# Mutating a minibinder against SdiA

The target was the regulatory protein SdiA from Escherichia coli.

Target sequence: MQDKDFFSWRRTMLLRFQRMETAEEVYHEIELQAQQLEYDYYSLCVRHPVPFTRPKVAFYTNYPEAWVSYYQAKNFLAIDPVLNPENFSQGHLMWNDDLFSEAQPLWEAARAHGLRRGVTQYLMLPNRALGFLSFSRCSAREIPILSDELQLKMQLLVRESLMALMRLNDEIVMTPEMNFSKREKEILRWTAEGKTSAEIAMILSISENTVNFHQKNMQKKINAPNKTQVACYAAATGLI

Starting binder sequence: MTTITIDFSVTVKIDGKEEYLGEMRASASGSIRKAELAVIRQALLKVLIEYGDELSRYQRRRLLRRLRRLRKEIQAL

This is the structural model for those sequences.
């Protein structure tokens, strides 16, 4: 994209994302912006903090179907360094041989499928999920991928696209619905501190039956098998 | 080689009013100086993105130049 004024582009993007009414509009805009920056592919990926044993990962992408299928068949998600925040410097990550030094089969396969160069920006969502926007390309031509304008644009794009998807309640950004009241959150905080229902009832000056009622309602809202999972998920997603 | 990670929060004053920019993370390998510069650069990126409309044309140009200088300095270390 020949953007002569980043701030004019910024204002246009803010207005566009604010007006979007579907997820399709969101990821189509990402695709257009990747193309204008001379990238062939995008991936907008969200890694959730729960379930703890197998965190949910979801994404929108225009990667070739052959690559997506191969990536899944080889379980590359388990070793993909692009999805690890510890590898990022200054909010961005350039794809290179050093990054993939402990994931060589992934890197070889990605390059064989046309992902020869790439860059990723990440952010933490309010629900503590991690969002990753990647642009990648087939061409090996050397261009400064990390120009200040590119980094500014990708940081804005990852933020605005994910915030729009959150406003739209899209599946890739949503955790189990935890629209809990102030009283319910109070009970959850004490549950997370290891208090029994009787102890919570005394602390809050309400009946134990009232505490149990709220705890059961919260379990039902997120299909949790017990109050421990409700409290753990609430903490992991930043609700409490 | 040692990786230095700094978790930090940024608050700016714009015309006497404090505005919280949020929590951020900067990482660098090899030196504390590199990590310090990364912190400053991250904060400037956030200001340009969040508060671009509040900046004058001259402020925008100066901050973009400073961003470029910081990036080059970090790359040189």
């Amino acid at each position: 994209m020949q953007d002569k004024d980043f701030f004019s582009w910024r204002r246009t993007m803010l207005l566009r994302f604010q007006r979007m009414e579907t997820a399709e509009e969101v990821y189509h805009e990402i695709e257009l912006q990747a193309q204008q920056l001379e990238y062939d592919y995008y991936s907008l990926c969200v890694r959730h903090p729960v379930p703890f044993t197998r965190p949910k990962v979801a994404f929108y992408t225009n990667y070739p179907e052959a690559w997506v299928s191969y990536y899944q068949a080889k379980n590359f998600l388990a070793i993909d360094p692009v999805l690890n925040p510890e590898n990022f410097s200054q909010g961005h990550l350039m794809w290179n041989d050093d990054l993939f030094s402990e994931a060589q089969p992934l890197w070889e396969a990605a390059r064989a499928h046309g992902l020869r160069r790439g860059v990723t920006q990440y952010l933490m969502l309010p629900n503590r999920a991690l969002g990753f926007l990647s642009f990648s390309r087939c061409s090996a031509r050397e261009i400064p991928i990390l120009s200040d304008e590119l980094q500014l644009k990708m940081q804005l794009l990852v933020r605005e696209s994910l915030m729009a998807l959150m406003r739209l309640n899209d599946e890739i950004v949503m955790t189990p619905e935890m629209n809990f009241s102030k009283r319910e959150k109070e009970i959850l905080r004490w549950t997370a501190e290891g208090k029994t229902s009787a102890e919570i009832a005394m602390i809050l000056s309400i009946s134990e039956n009232t505490v149990n009622f709220h705890q059961k309602n919260m379990q039902k809202k997120i299909n949790a098998p017990n109050k421990t999972q409700v409290a753990c998920y609430a903490a992991a997603t930043g609700l409490i | 080689m040692t990786t230095i990670t700094i978790d930090f929060s940024v608050t700016v004053k714009i015309d006497g009013k404090e505005e919280y920019l949020g929590e951020m993370r900067a990482s660098a390998s090899g030196s504390i100086r590199k990590a310090e510069l990364a912190v400053i650069r991250q904060a400037l990126l956030k200001v340009l993105i969040e508060y671009g409309d509040e900046l004058s044309r001259y402020q925008r140009r100066r901050l973009l130049r400073r961003l470029r200088r910081l990036r080059k300095e970090i790359q040189a270390l």

Nothing was measured in the lab: the structures were predicted, and each effect was judged by computation.

## Helix 1 and helix 2 side chains

Trial 1 combined Y51->D and D53->Q in the binder's helix 1 and ranked far worse than the parent sequence, the best design so far. D53 had formed salt bridges with target R10 and R11, while Y51 had only grazed R10. The mutant could not be placed reliably. Neutralizing D53 may have been costly, but the mutations were not tested separately. Neither was kept, since only mutants that ranked better were carried forward.

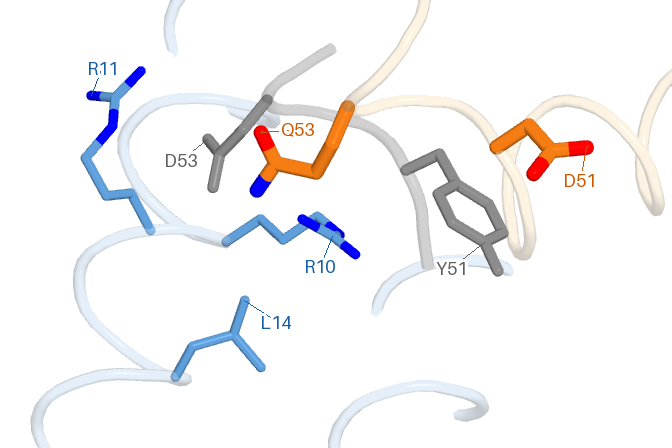
Y51->D and D53->Q near target R10, R11 and L14, with old side chains gray, new ones orange and target residues blue. Only one of the repeated predictions is pictured each time, with dashes for its possible hydrogen bonds; the text counts only contacts that most of the models share.

Trial 2, L67->K in helix 2, was predicted to be strongly deleterious. The leucine had rested against target L152, and the lysine variant had no dependable binding mode. A charged group probably suited this hydrophobic contact poorly.

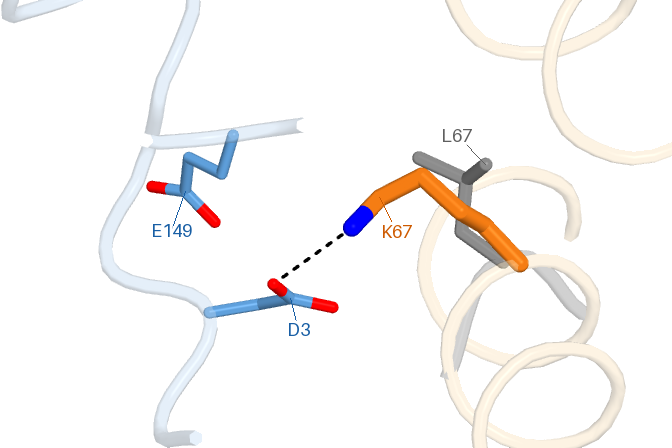
L67->K with target D3 and E149, the old binder overlaid on the new pose.

Trial 3 paired R41->V with I49->D in helix 1 and was predicted to bind far worse. R41 had hydrogen bonded to target Q90 and Q151 and formed a salt bridge with D148. I49 had nestled against target L152, Q155 and L156, its backbone hydrogen bonded to R10. The new arrangement was uncertain, and either losing the polar network or putting a carboxylate among leucines could have been responsible.

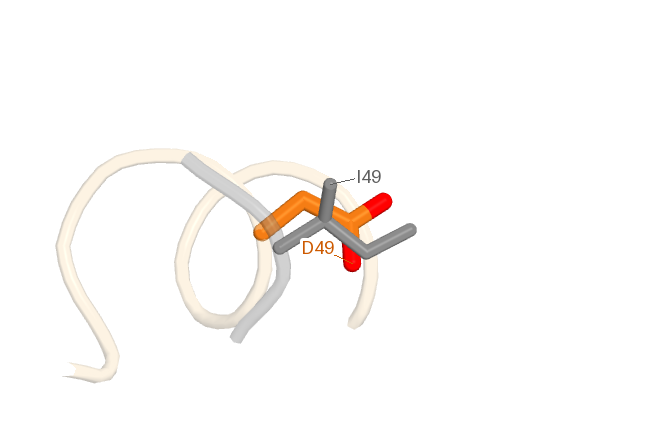
I49->D, the old binder overlaid on the new pose, with no target residue near enough to draw.

In trial 4, L67->I ranked far worse. No trustworthy complex emerged to show what became of the contact with target L152. Isoleucine is also hydrophobic but branches closer to the backbone, so this result and the lysine one suggested that leucine's shape or helix preference mattered along with its nonpolar character.

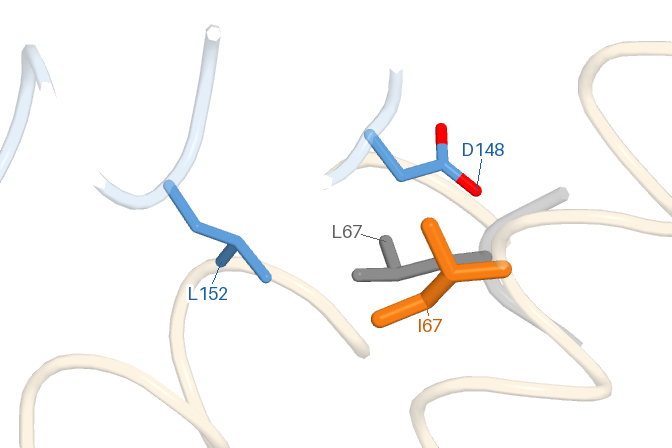
L67->I beside target D148 and L152.

Trial 5 introduced L48->W in helix 1, and predicted binding was far worse. L48 had fitted against target F7 and L152, whereas the mutant's position was unresolved. The bulky indole may have been too large for that space.

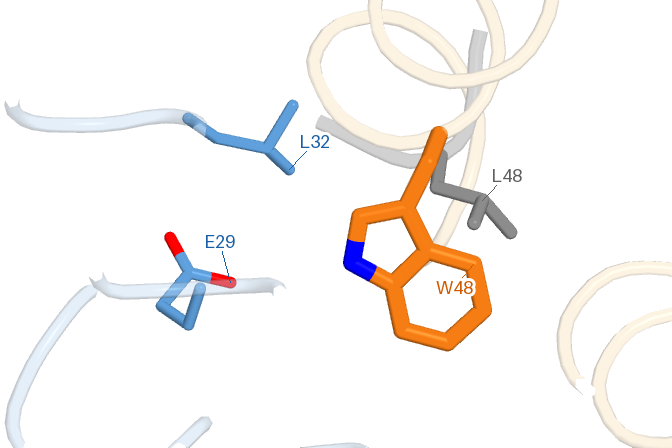
L48->W with target E29 and L32, the old binder overlaid on the new pose.

Trial 6, E50->R in helix 1, ranked worse. E50 had made a salt bridge with target R159 and a backbone hydrogen bond to R10. Reversing the charge gave up the attraction to R159, a plausible cost in this parent sequence, though the complex was too uncertain to confirm it.

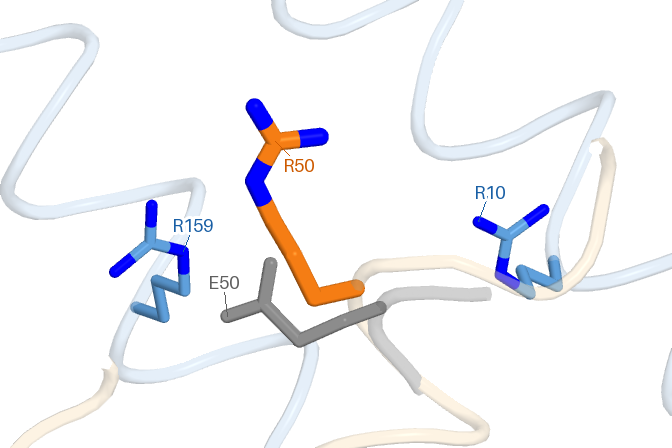
E50->R near target R10 and R159.

Trial 7 tested L48->F, which was predicted to be strongly deleterious. As with tryptophan, no credible arrangement replaced leucine's packing against target F7 and L152. Together, these trials suggested that the site accommodated a compact aliphatic side chain more readily than a rigid ring.

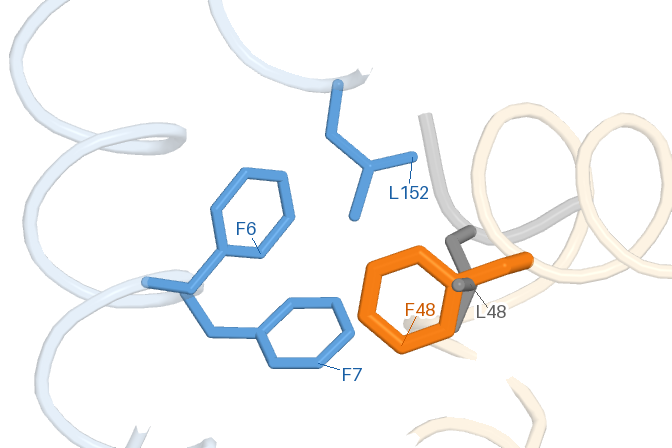
L48->F beside target F6, F7 and L152.

In trial 8, L45->M in helix 1 ranked slightly better. Leucine had touched target Q151, L152 and Q155; methionine retained Q151 and L152, and binder R61 gained contact with target D3. The flexible, unbranched side chain may have let the helices settle a little differently while preserving hydrophobic contact. M45 entered the parent sequence.

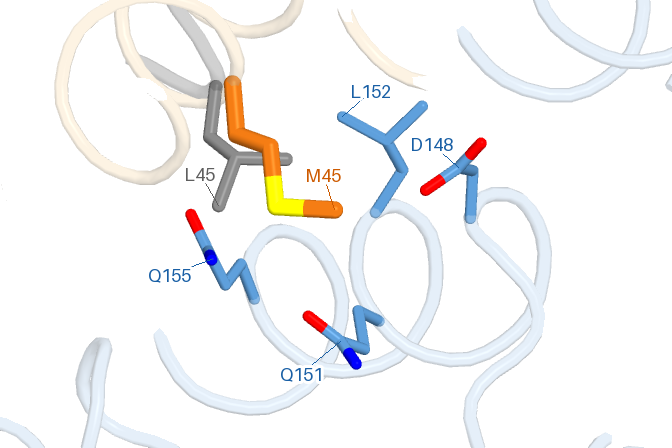
L45->M among target D148, Q151, L152 and Q155.

Trial 9, G52->W in helix 1, was predicted to bind far worse. Glycine had lain just within reach of target F7 and R10, and the tryptophan variant could not be positioned with confidence. Having no side chain here probably allowed the helix to approach closely.

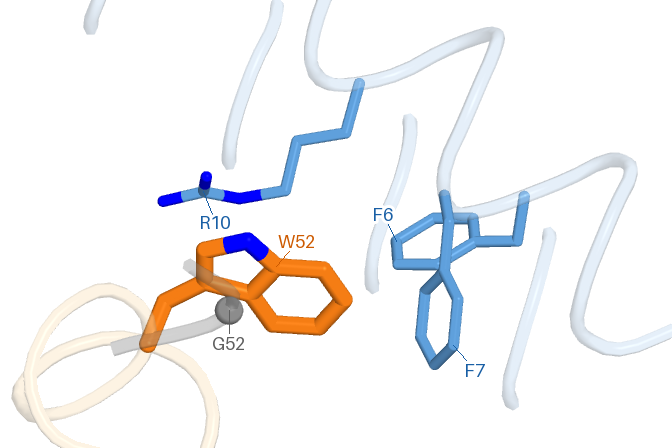
G52->W near target F6, F7 and R10.

Trial 10 made Q42->S and D53->E together in helix 1 and ranked worse. Q42 had leaned on target Q90, which the shorter serine scarcely reached. E53 preserved the salt bridges to target R10 and R11 and added packing against R11. Elsewhere, binder E50 gained packing with target R159, and binder R57 paired with target D3 as binder R61 lost contact with it. Reduced contact with Q90 was a possible cause, but neither mutation was isolated.

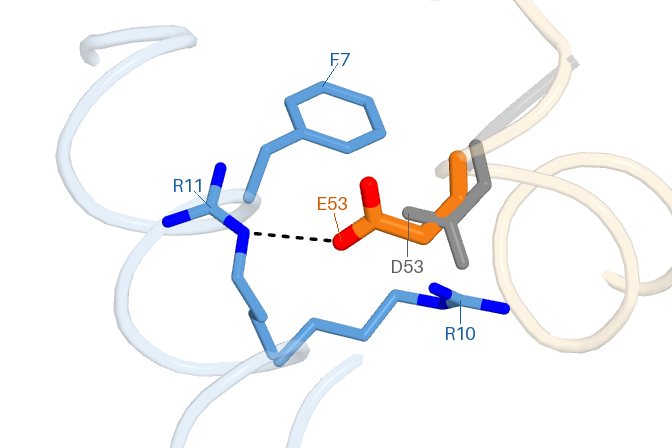
D53->E near target F7, R10 and R11.

## Strand 2 and the helical face

Trial 11, R25->K in strand 2, was predicted to be neutral. Arginine had made no lasting target contact, and lysine only brushed target Q90. Binder R71 gained a hydrogen bond to the backbone of target L146, while binder A38 lost its packing against Q90. A charge-preserving swap at the periphery apparently mattered little, and R25 stayed.

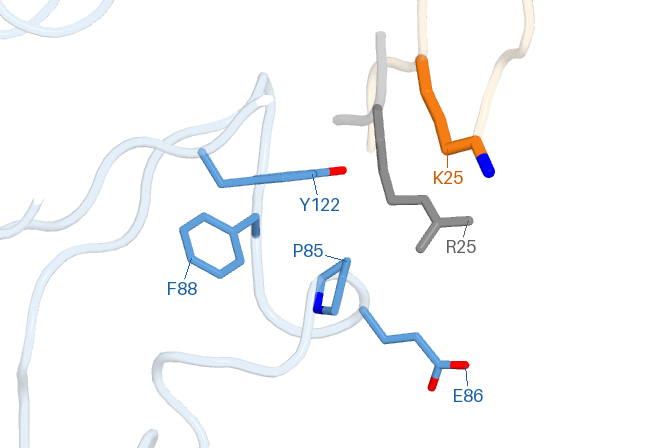
R25->K near target P85, E86, F88 and Y122.

Trial 12 tested R41->V alone, and it ranked far worse. Valine could not supply arginine's hydrogen bonds to target Q90 and Q151 or its salt bridge to D148, and the mutant's placement was unreliable. This mutation was therefore enough for a large predicted loss without I49->D, probably because the site needed a long, positively charged hydrogen bond donor.

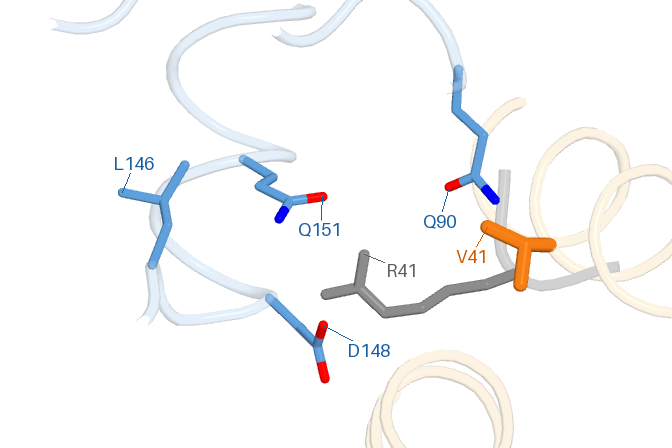
R41->V near target Q90, L146, D148 and Q151.

With R25->Y, trial 13 ranked about level with the parent sequence. Unlike arginine, tyrosine hydrogen bonded to target Y122. In helix 2, R57 gained packing and a salt bridge with target D3, binder R61 and L64 lost their packing there, and R61 hydrogen bonded to target Q2. These exchanges may have offset one another, and the mutation was not kept.

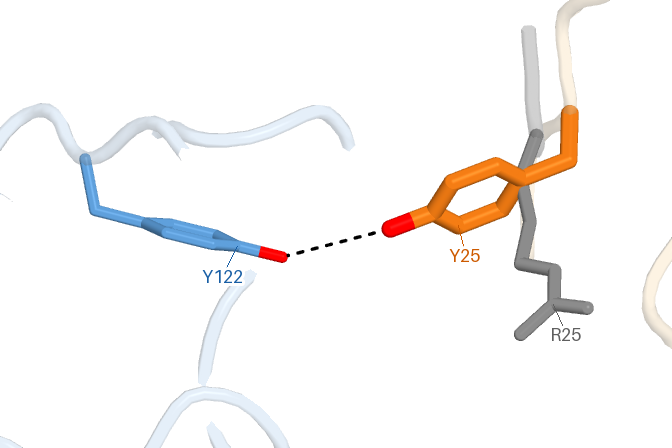
R25->Y with target Y122, the old binder overlaid on the new pose.

Trial 14, R57->Y in helix 2, was predicted to be slightly deleterious. Tyrosine lay against target D3, which arginine had only skimmed. However, binder Q42, R61 and L64 lost their packing with target Q90, D3 and F7, respectively. The local gain seemed not to repay the losses elsewhere.

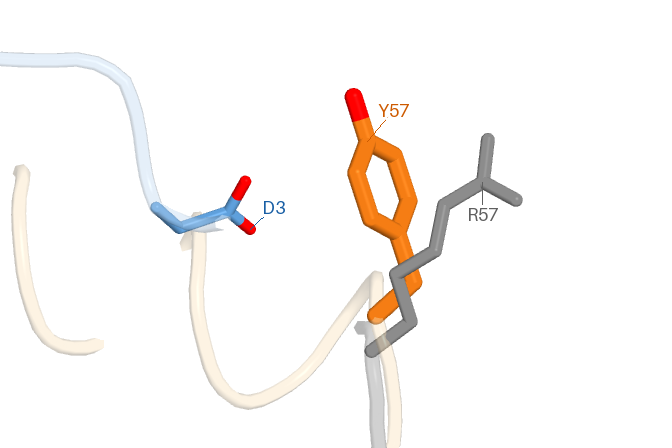
R57->Y beside target D3.

Trial 15 combined A38->M and I49->D in helix 1 and ranked far worse. A38 had touched target Q90, and I49 had covered target L152, Q155 and L156; the mutant gave no reliable geometry. Both trials containing I49->D fared badly, consistent with a penalty for burying charge, although that mutation was never tested alone.

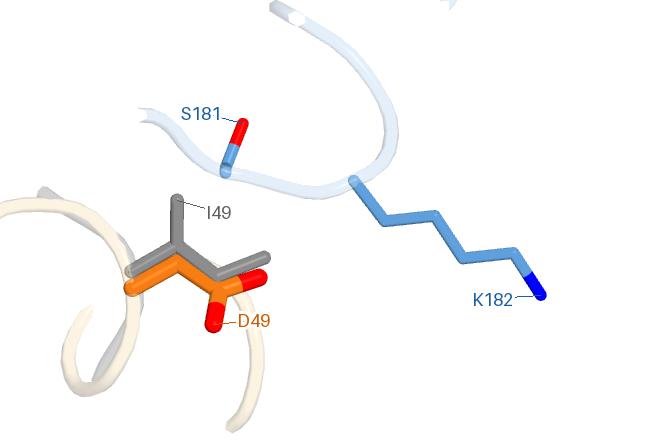
I49->D with target S181 and K182, the old binder overlaid on the new pose.

In trial 16, R41->T with G52->Y was predicted to bind far worse. The complex was poorly defined, but both mutations echoed earlier single changes. Threonine, like valine, lacked the charge to pair with target D148, and tyrosine, like tryptophan, added bulk where glycine had approached target F7 and R10. Either could have accounted for the result.

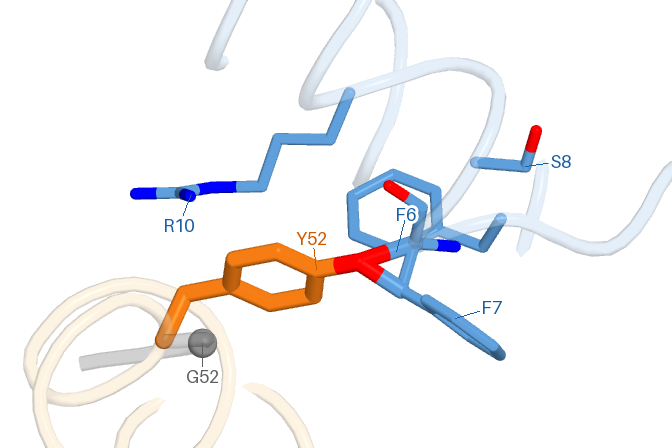
G52->Y near target F6, F7, S8 and R10.

## Strand 1 and the polar contacts of helix 1

Trial 17 joined F8->V in strand 1 with E50->R in helix 1 and ranked better. Neither residue at binder position 8 made sustained target contact. R50 gave up the salt bridge with target R159 and sat near that like charge, but its backbone hydrogen bonded to target R10, and binder L67 regained packing against target L152.

Because E50->R alone had ranked worse in trial 6, its effect may have depended on V8 or the inherited M45, or V8 may have outweighed its cost by adjusting the binder's fold. The contacts did not settle this. Both mutations were carried forward.

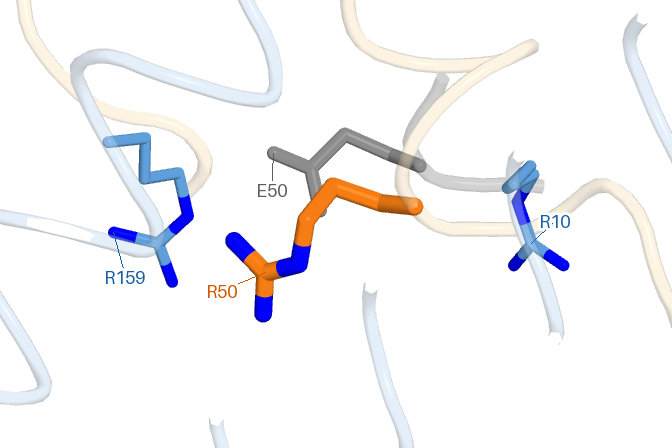
E50->R beside target R10 and R159.

Trial 18, D53->F, was predicted to be deleterious. Phenylalanine lay against target R11 but surrendered the salt bridges to R10 and R11. Binder R25 gained contact with target E86, and binder S27 gained packing and a backbone hydrogen bond with target S89. Binder R60 no longer sat near the like charge of R11, while binder L67 lost contact with target D148. Nonpolar packing appeared to be a poor substitute for charge pairing at position 53.

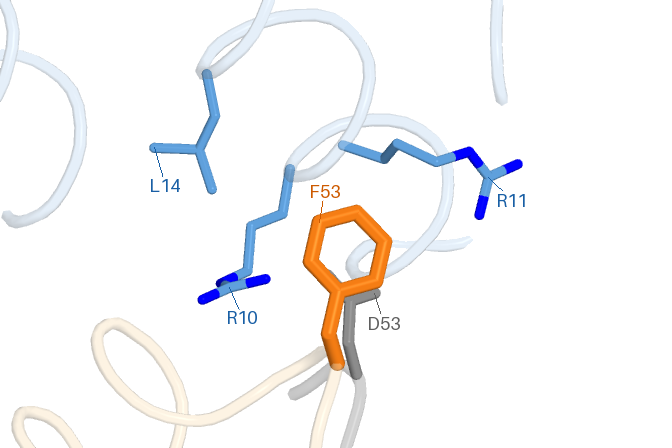
D53->F near target R10, R11 and L14.

Trial 19 introduced A38->R and was predicted to be slightly beneficial. Arginine kept alanine's packing against target Q90 and added hydrogen bonds to target S89 and Q90, while binder S27 gained a backbone-to-backbone hydrogen bond with S89. A long polar side chain seemed to suit this polar loop, and R38 was kept.

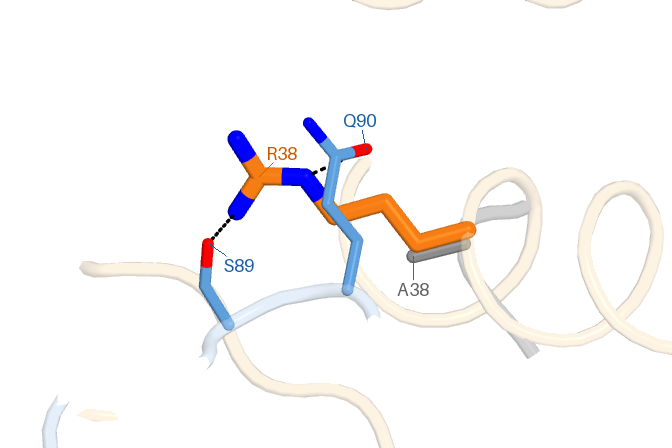
A38->R beside target S89 and Q90.

## The whole interface

The best design carried F8->V, A38->R, L45->M and E50->R. It ranked far better than the start, and its interface was predicted with moderate confidence.

Final binder sequence: MTTITIDVSVTVKIDGKEEYLGEMRASASGSIRKAELRVIRQALMKVLIRYGDELSRYQRRRLLRRLRRLRKEIQAL

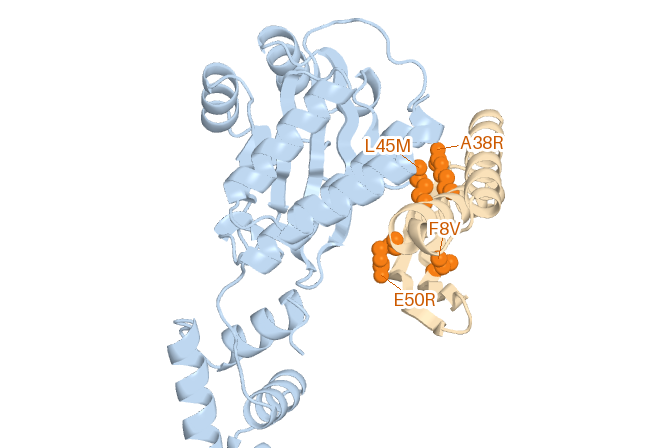
The final complex, with the target pale blue, the binder pale orange and side chains that differ from the start as orange spheres.

The predictions favored a closely fitted hydrophobic center, with binder M45, L48, I49 and L67 gathered around target L152, and binder L48, R60 and L64 against target F7. Leucine was preferred at 48 and 67, and methionine slightly at 45. Around this center, they favored matched polar groups: binder R41 with target D148 and Q151, an acidic residue at binder position 53 with target R10 and R11, and, more modestly, binder R38 with target S89 and Q90. Binder position 25 tolerated both replacements tried, while R50 was favored only alongside V8 and M45.

In the binder, the predictions argued against aromatic rings at 48 or 52, lysine or isoleucine at 67, short uncharged side chains at 41, and loss of the negative charge at 53. On the evidence of paired mutations only, they also disfavored aspartate at 49.